Side-chain changes in a nanobody against a START-like protein

Our starting design was a 118-residue nanobody, modelled with all three of its binding loops against a START-like domain-containing protein from Spirosomataceae. The structures were computed rather than measured, so take every effect on binding as a prediction.

Target sequence: MTKHKFVTEFPFKTSPKVLFNYINSAGGLQQWFANHVSIDSDQNYIFEWDETLHKATHVSRPGKSARFDFLDADEGNSLEFKLILGELDGSTYLRISDTSDNDDDDELQDLWEGLISDLKDIVGG

Starting nanobody: QVQLVESGGGLVQAGGSLRLSCVVSGSISKHSTMGWYRQAPGKQRELVAAIRSSGKTKYVDSVKGRFTISKDNAKKTVYLQMNSLKPEDTADYFCNLSLAILNLNEVWGQGTQVTVSS

The predicted pose of the binder on its target:
């Protein structure tokens, strides 16, 4: 089956520099995105949700984006966080691309809104 | 390991009521969705009701107005109140825990049988 790409964006008041740490580090991601996040000896990220581990390769563009391509049972799933500066209002936008077999955009939007609300509470908007 | 334990199934006459419970053990994401599915013999498993972390609910059309899903976060329990039961509601009912991001993590309970006699 062809994977479905879901894309959504959220504005943030905090600086891109601060926000980038929360999307491109194990410690940052662990604060809002997954229950636990670690990095193995091959520099792969290990995410834990609901006591289940998911391994992904990691590629970053410093200050701009972080991309995770999932491995093993999750092969073909990917996640990209991209920072976009809004030229009209100077706000930082976080663009999220969530690629998987889930094609229920209403459910995905609802879930990402909840996760981003947690992140906004940490970074102050 | 996250585990889901259902209870509350049984034999009931048409028009009656049952309340199913599903207790969650283990450390779960607060953004996970909980739901009930059912499977009658020879049929595919179907969604009955789901409740998201946001509180939004979803029901299959055949149970709207008769079934209510709810949760108690302090007890880590999800409920399915089934009223005005019909023989076609006879099935194994399964509790489910899922996380929609990246279509990750599905945990299933062992199921509880509901039999509705005419």
């Amino acid at each position: 089956m062809t994977k479905h790409k879901f894309v959504t964006e959220f504005p943030f008041k905090t600086s891109p520099k601060v926000l980038f740490n929360y999307i491109n580090s194990a410690g940052g991601l662990q604060q809002w995105f997954a229950n636990h996040v670690s990095i193995d000896s091959d520099q792969n990220y290990i995410f834990e949700w609901d006591e289940t581990l998911h391994k992904a390769t990691h590629v970053s563009r410093p200050g701009k984006s972080a991309r995770f391509d999932f491995l093993d049972a999750d092969e073909g799933n990917s996640l990209e966080f991209k920072l976009i500066l809004g030229e009209l209002d100077g706000s930082t936008y976080l663009r999220i691309s969530d690629t998987s077999d889930n094609d229920d955009d209403d459910e995905l939007q609802d879930l990402w809104e909840g996760l981003i609300s947690d992140l906004k509470d940490i970074v102050g908007g | 390991q996250v585990q889901l334990v259902e209870s509350g199934g049984g034999l009931v006459q048409a028009g009656g009521s049952l309340r199913l419970s599903c207790v969650v053990s283990g450390s779960i994401s607060k953004h996970s969705t909980m739901g009930w599915y059912r499977q009658a013999p020879g049929k595919q498993r179907e969604l009955v009701a789901a409740i998201r972390s946001s509180g939004k609910t979803k029901y299959v059309d055949s149970v709207k107005g008769r079934f209510t899903i709810s949760k108690d976060n302090a007890k880590k329990t999800v409920y399915l109140q089934m009223n005005s039961l019909k023989p076609e509601d006879t099935a194994d009912y399964f509790c489910n825990l899922s996380l929609a991001i990246l279509n990750l993590n599905e945990v299933w309970g062992q199921g509880t049988q509901v039999t509705v006699s005419s």

Numbering runs sequentially along each chain, without an antibody scheme. In CDR3, the binder's I101 and L102 nestled among the target's hydrophobic side chains. CDR1 reached from the target's D50 and E51 loop to its helical D118, while CDR2 set positive charges against the target's D106 and D110. Throughout, the residue being changed is the binder's, and the partners it touches are the target's.

We begin with S29N and A100P. S29 had a backbone hydrogen bond to D50; A100 had one to N102 and rested against E107. With these changes, the target was predicted to find the binder a tighter partner, and this became the current lead. Both backbone bonds survived, N29 added a hydrogen bond to N35 and contact with W49, and P100 reached L111. Proline may also have stiffened CDR3, though either change could explain the gain.

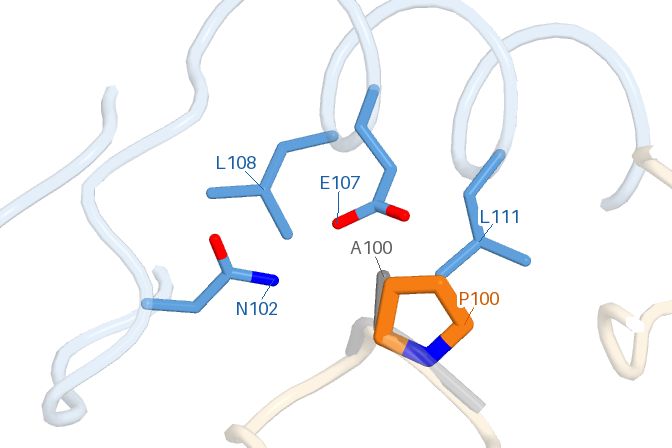
A100P beside target N102, E107 and L111, with the old side chain gray, the new one orange and target residues blue. These views use one predicted model apiece and draw its polar contacts as dashes; a bond that most other predictions lack is treated as absent in the text.

Next came R52S and I101L. R52 formed salt bridges with D106 and D110, and I101 touched F33, L111 and W112. The predicted outcome was an essentially unchanged complex, so neither change was kept. S52 hydrogen-bonded to D110, and L101 also touched W49. Perhaps both were tolerated, or extra packing offset the lost charge.

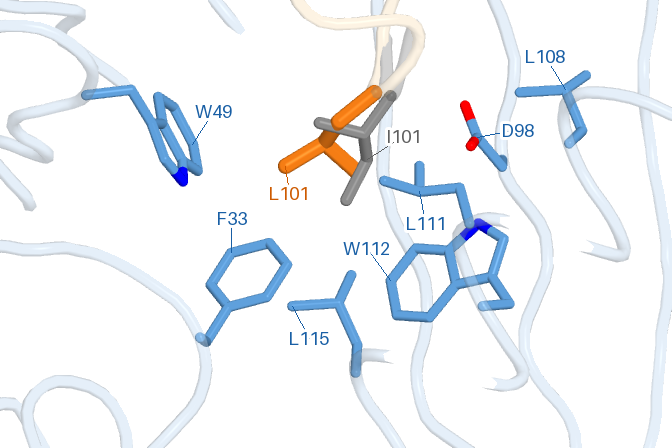
I101L among target F33, W49, L111 and W112.

I101P and L104W changed that same isoleucine and a CDR3 leucine lying against W49 and H54. This binder was predicted to stick far worse than the current lead. W104 added F70, N77 and S100 as neighbours, but P101 only grazed the target. Proline probably could not fill the hydrophobic space that isoleucine left.

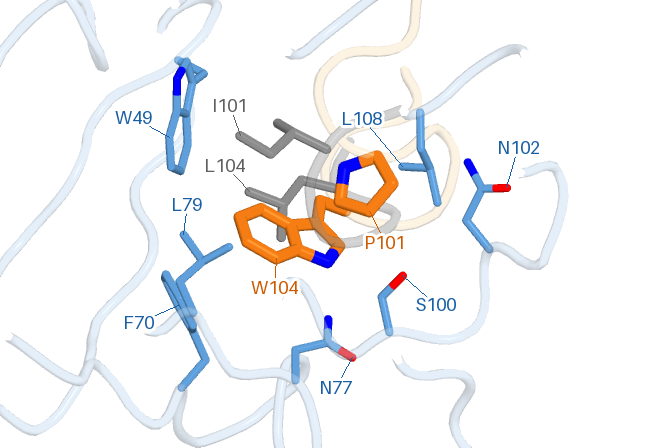
L104W and I101P near target W49, F70, N77 and S100.

S27T and L102F altered a serine bonded through its backbone to E51 and a leucine lying on F70, S78, L79 and D98. The target was expected to hold this partner about equally well, and the current lead stayed. T27 behaved like serine. F102 covered similar ground without leucine's backbone bonds to N77 and D98, possibly trading hydrogen bonding for aromatic packing.

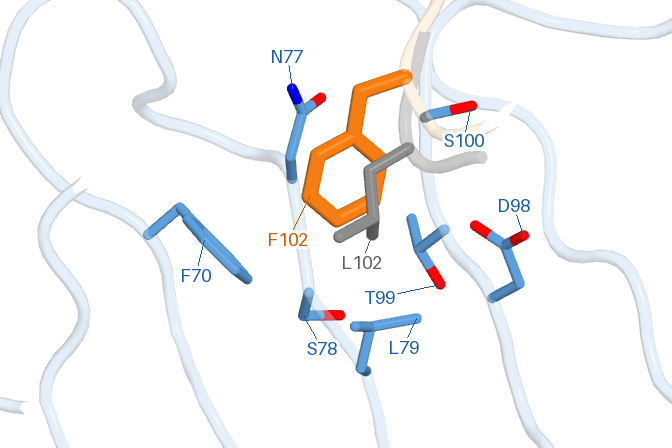
L102F against target F70, N77, L79 and S100.

S98Y changed a CDR3 serine with no lasting contact, while I101L revisited the site by F33, L111 and W112. The computed result was a more stable complex, making this the current lead. Y98 lay against E107 and hydrogen-bonded to it, and L101 added W49. Together these plausibly outweighed contacts lost by the binder's L97 and L102.

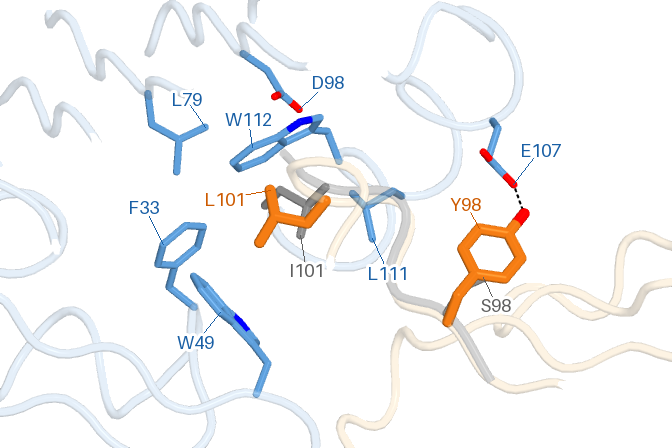
I101L and S98Y with target F33, W49, E107 and L111.

In CDR1, S27N and N29L replaced the serine on E51 and the asparagine engaging N35, W49 and D50. This variant was predicted to bind less well than the current lead. N27 merely brushed D50, L29 could not hydrogen-bond to N35, and the binder's Q1 and V2 lost their bonds to E51. Hydrophobic contact seemed a poor substitute for that polar network.

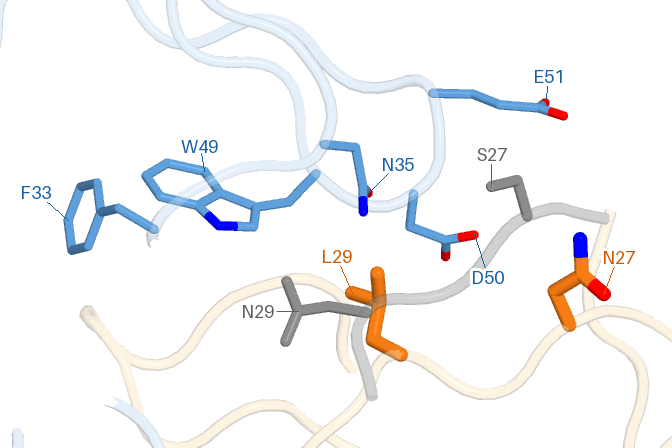
N29L and S27N near target N35, W49, D50 and E51.

N29I and P100N replaced the same asparagine and the proline resting on E107 and L111. The prediction was that the target would find this a far looser partner. No reliable bound arrangement emerged, so contacts cannot tell us why.

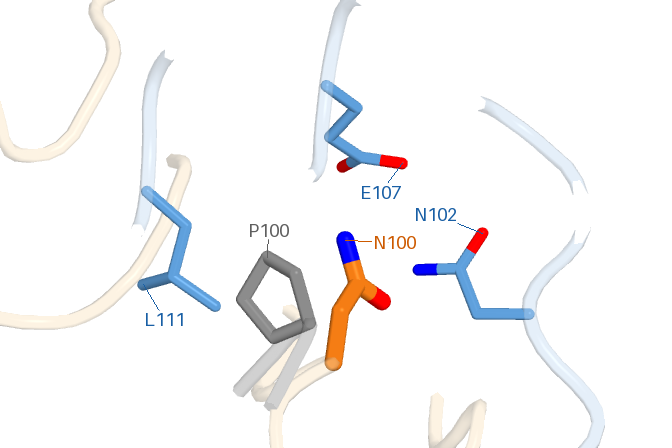
P100N with target N102, E107 and L111.

K30H and P100Y paired a change at that proline with one at the lysine salt-bridged to D118. The modelled effect was a strongly destabilized complex. H30 made just a hydrogen bond to D118, and Y100 kept N102 and E107 but missed L111. Lost charge, lost packing or a looser loop could each have contributed.

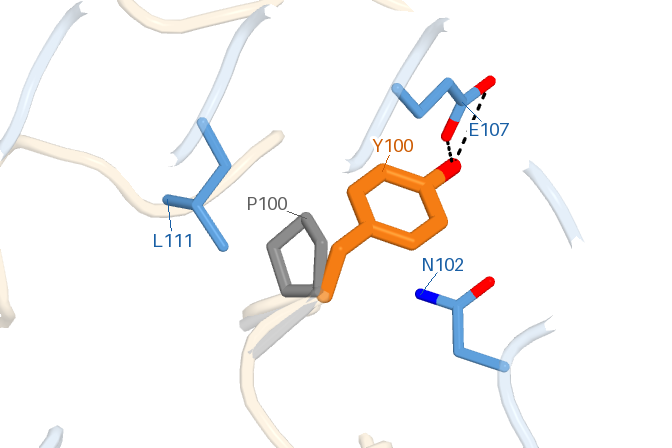
P100Y beside target N102, E107 and L111.

S32N and R52S changed a serine hydrogen-bonded to D50 and the arginine bridging D106 and D110. This binder was expected to stick about as well as the current lead, which was retained. N32 still bonded to D50, and S52 bonded to D110. Arginine's salt bridges again looked dispensable, perhaps because water competes for surface charges.

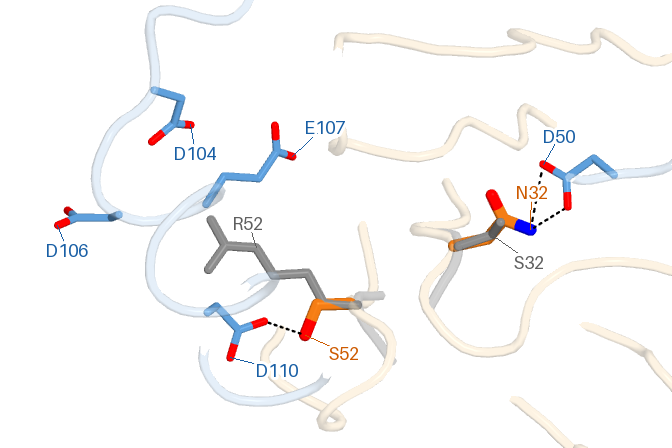
R52S and S32N with target D50, D106 and D110.

S27Y and L97Q replaced the serine on E51 and a leucine that hardly reached D50. The target's predicted hold on this partner was weaker. Y27 shifted to D50, Q97 found no steady partner, and the binder's V2 lost both D50 and E51. The bulky ring may have crowded the nanobody's N-terminus away.

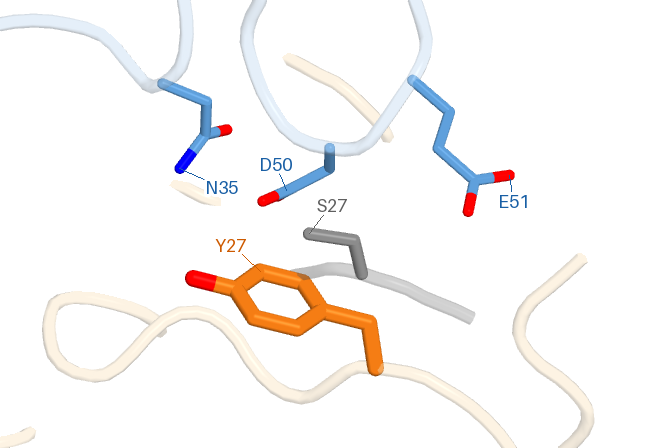
S27Y near target N35, D50 and E51.

S27T, Y98W and N103H altered residues touching E51, E107 and N102, respectively. Their computed effect was to destabilize the complex. T27 lost E51, W98 kept its hydrogen bond to E107 without the packing, and H103 only skimmed N102. Since threonine had held E51 earlier, the loosening may reflect the combination.

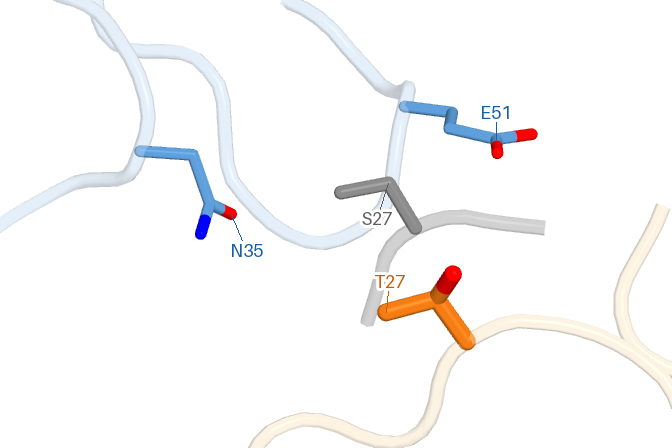
S27T beside target N35 and E51.

N29S and P100G trimmed the side chains that reached N35 and W49, and E107 and L111. The resulting binder was predicted to stick far less well than the current lead. Both positions kept only their backbone hydrogen bonds. That suggests the side chains mattered, and glycine may also have made CDR3 costlier to order on binding.

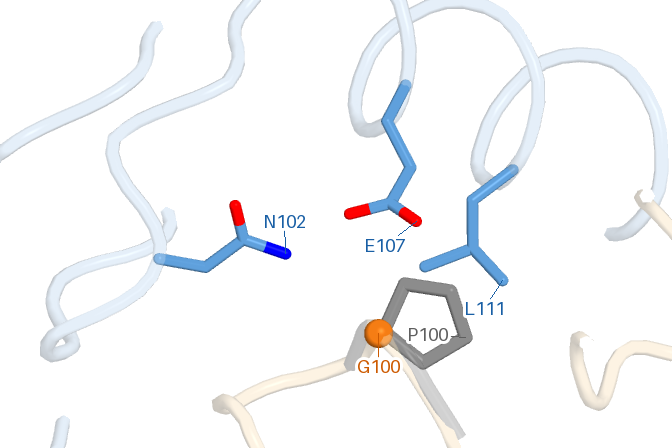
P100G with target N102, E107 and L111.

N29R and R52H replaced the asparagine bonded to N35 and the arginine paired with D106 and D110. The target was expected to find this a much looser partner. R29 bonded to the backbone of F33 instead of N35, H52 kept only E107, and the binder's V2 came off the acidic loop. Losing R52 had been tolerated before, so an oversized residue at 29 is a plausible, unproven cause.

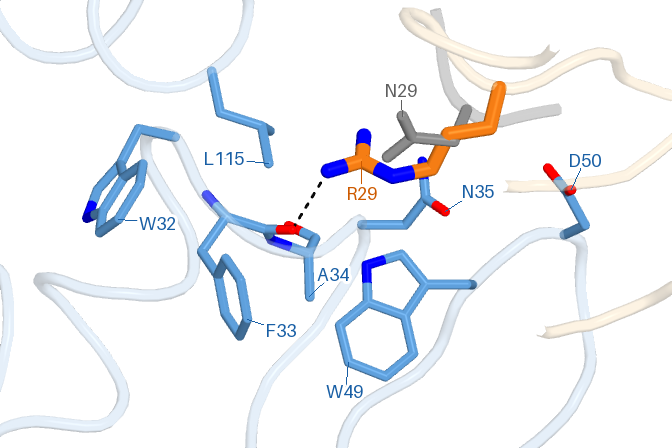
N29R among target F33, N35, W49 and D50.

H31R and P100L changed a histidine touching G114, L115 and D118, and the proline on E107 and L111. The predicted outcome was a far less stable complex. R31 gained a salt bridge to D118, but L100 missed L111 and the binder's Y98 no longer rested on E107. Hydrophobicity alone apparently did not replace proline's shape, though arginine may share responsibility.

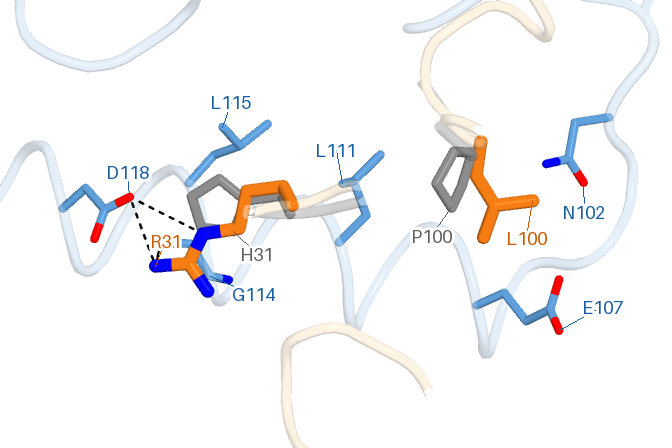
H31R and P100L along target E107, L111, G114 and D118.

N29L and L97Y replaced the asparagine engaging N35, W49 and D50 and the leucine just reaching D50. This variant's modelled binding fell below the current lead's. Y97 hydrogen-bonded to D50, but the binder's S32 lost its own bond there, and L29 kept only W49. The tyrosine may simply have displaced an existing partner while position 29 gave up its polar contacts.

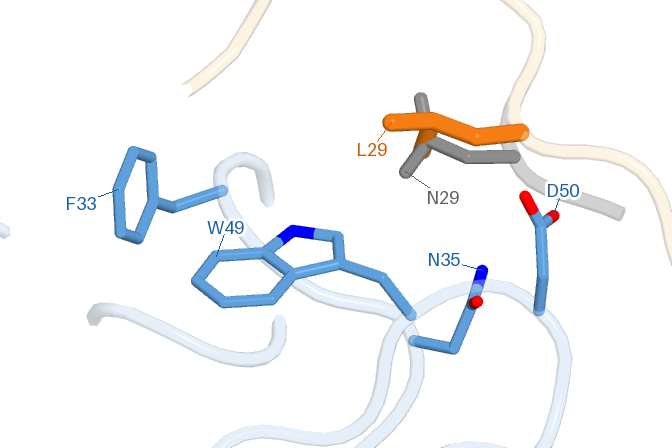
N29L near target N35, W49 and D50.

S32N, L102F and N103L changed the serine bonded to D50, the leucine on F70, N77 and L79, and the asparagine against N102. The target was predicted to find this a tighter partner, and it became the current lead. N32 kept its bond, F102 extended onto S78 and S100, and L103 touched D101 as well as N102. Broader packing may explain it. S32N and L102F had each appeared in neutral variants, but L103 was never tested alone.

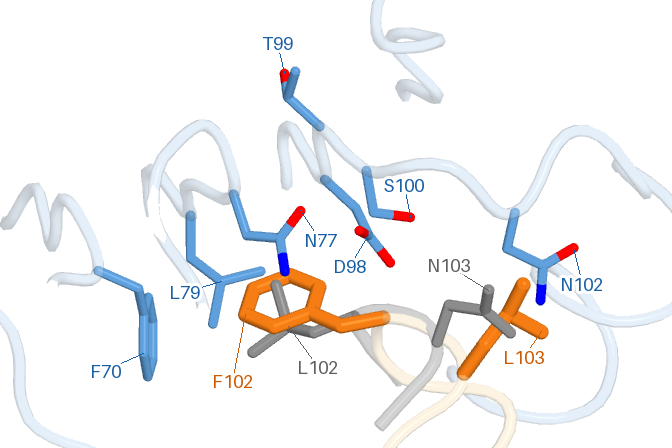
L102F and N103L against target F70, L79, S100 and N102.

Y98S and F102L restored starting residues in place of the tyrosine on E107 and the phenylalanine by F70 and L79. The computed consequence was a less stable complex. S98 made no lasting contact, and L102 lost S78 while regaining a backbone bond to N77. Leucine and phenylalanine had looked comparable earlier, which points tentatively to the missing tyrosine.

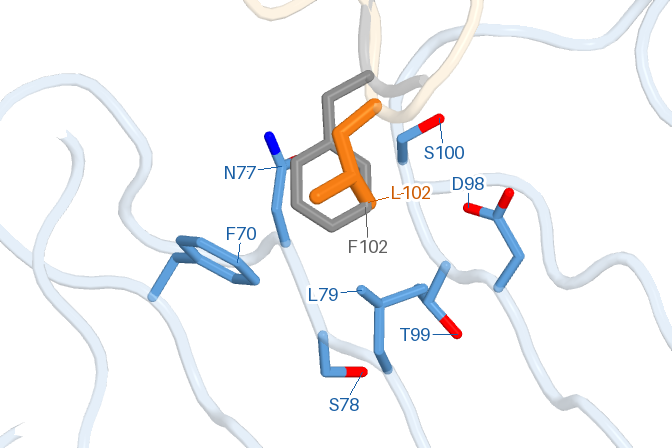
F102L beside target F70, N77, S78 and L79.

H31Y and Y98H exchanged the ring touching G114, L115 and D118 with the ring on E107. This binder was predicted to stick far worse than the current lead. Both new rings kept those partners, and Y31 added L111, so local contacts do not explain the drop. Elsewhere, the binder's N29 lost N35 and W49, and its N32 lost the bond to D50, suggesting a disturbed CDR1.

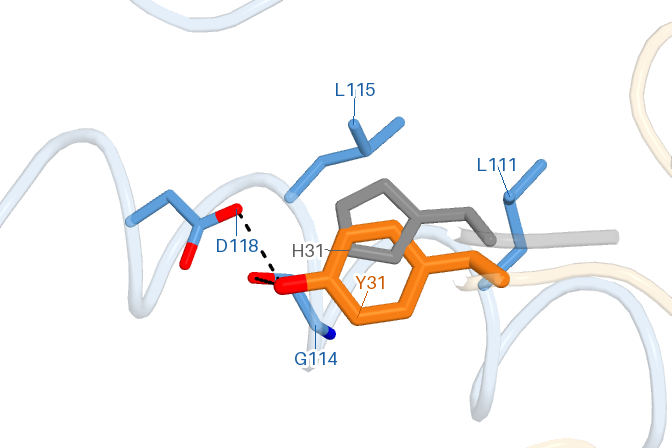
H31Y against target L111, G114, L115 and D118.

The best design overall therefore carried S29N, S32N, S98Y, A100P, I101L, L102F and N103L. Its interface was modelled with confidence, and its predicted binding was far better than the starting design's.

Final nanobody: QVQLVESGGGLVQAGGSLRLSCVVSGSINKHNTMGWYRQAPGKQRELVAAIRSSGKTKYVDSVKGRFTISKDNAKKTVYLQMNSLKPEDTADYFCNLYLPLFLLNEVWGQGTQVTVSS

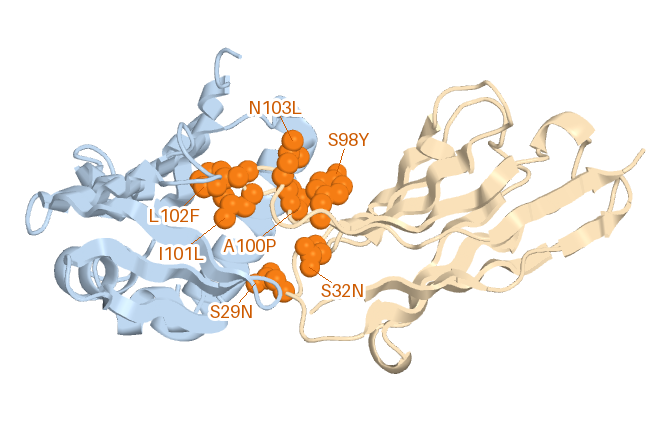
The final complex, with the target pale blue, the binder pale orange and side chains that differ from the start as orange spheres.

So what did this target want? The predictions favored a hydrophobic CDR3 tip: leucine or isoleucine at binder position 101 against the target's F33 and W49, and phenylalanine or leucine at 102 against its F70 and L79, with leucine at 103 in the best combination. They favored the binder's Y98 and P100 against the target helix bearing E107 and L111. In CDR1, they favored compact polar residues, with serine at 27, asparagine at 29 and either at 32, facing the target's N35, D50 and E51. The binder's K30 and H31 stayed on the target's D118, while its position 52 accepted arginine or serine.

The predictions argued against proline at binder position 101, bulkier residues at 27, 29 or 31, and replacing the binder's N29, Y98 or especially P100, whose removal always accompanied a large drop. Because changes always came in combination, these preferences are inferences. The recurring lesson was to judge each new contact by what the rest of the interface gave up.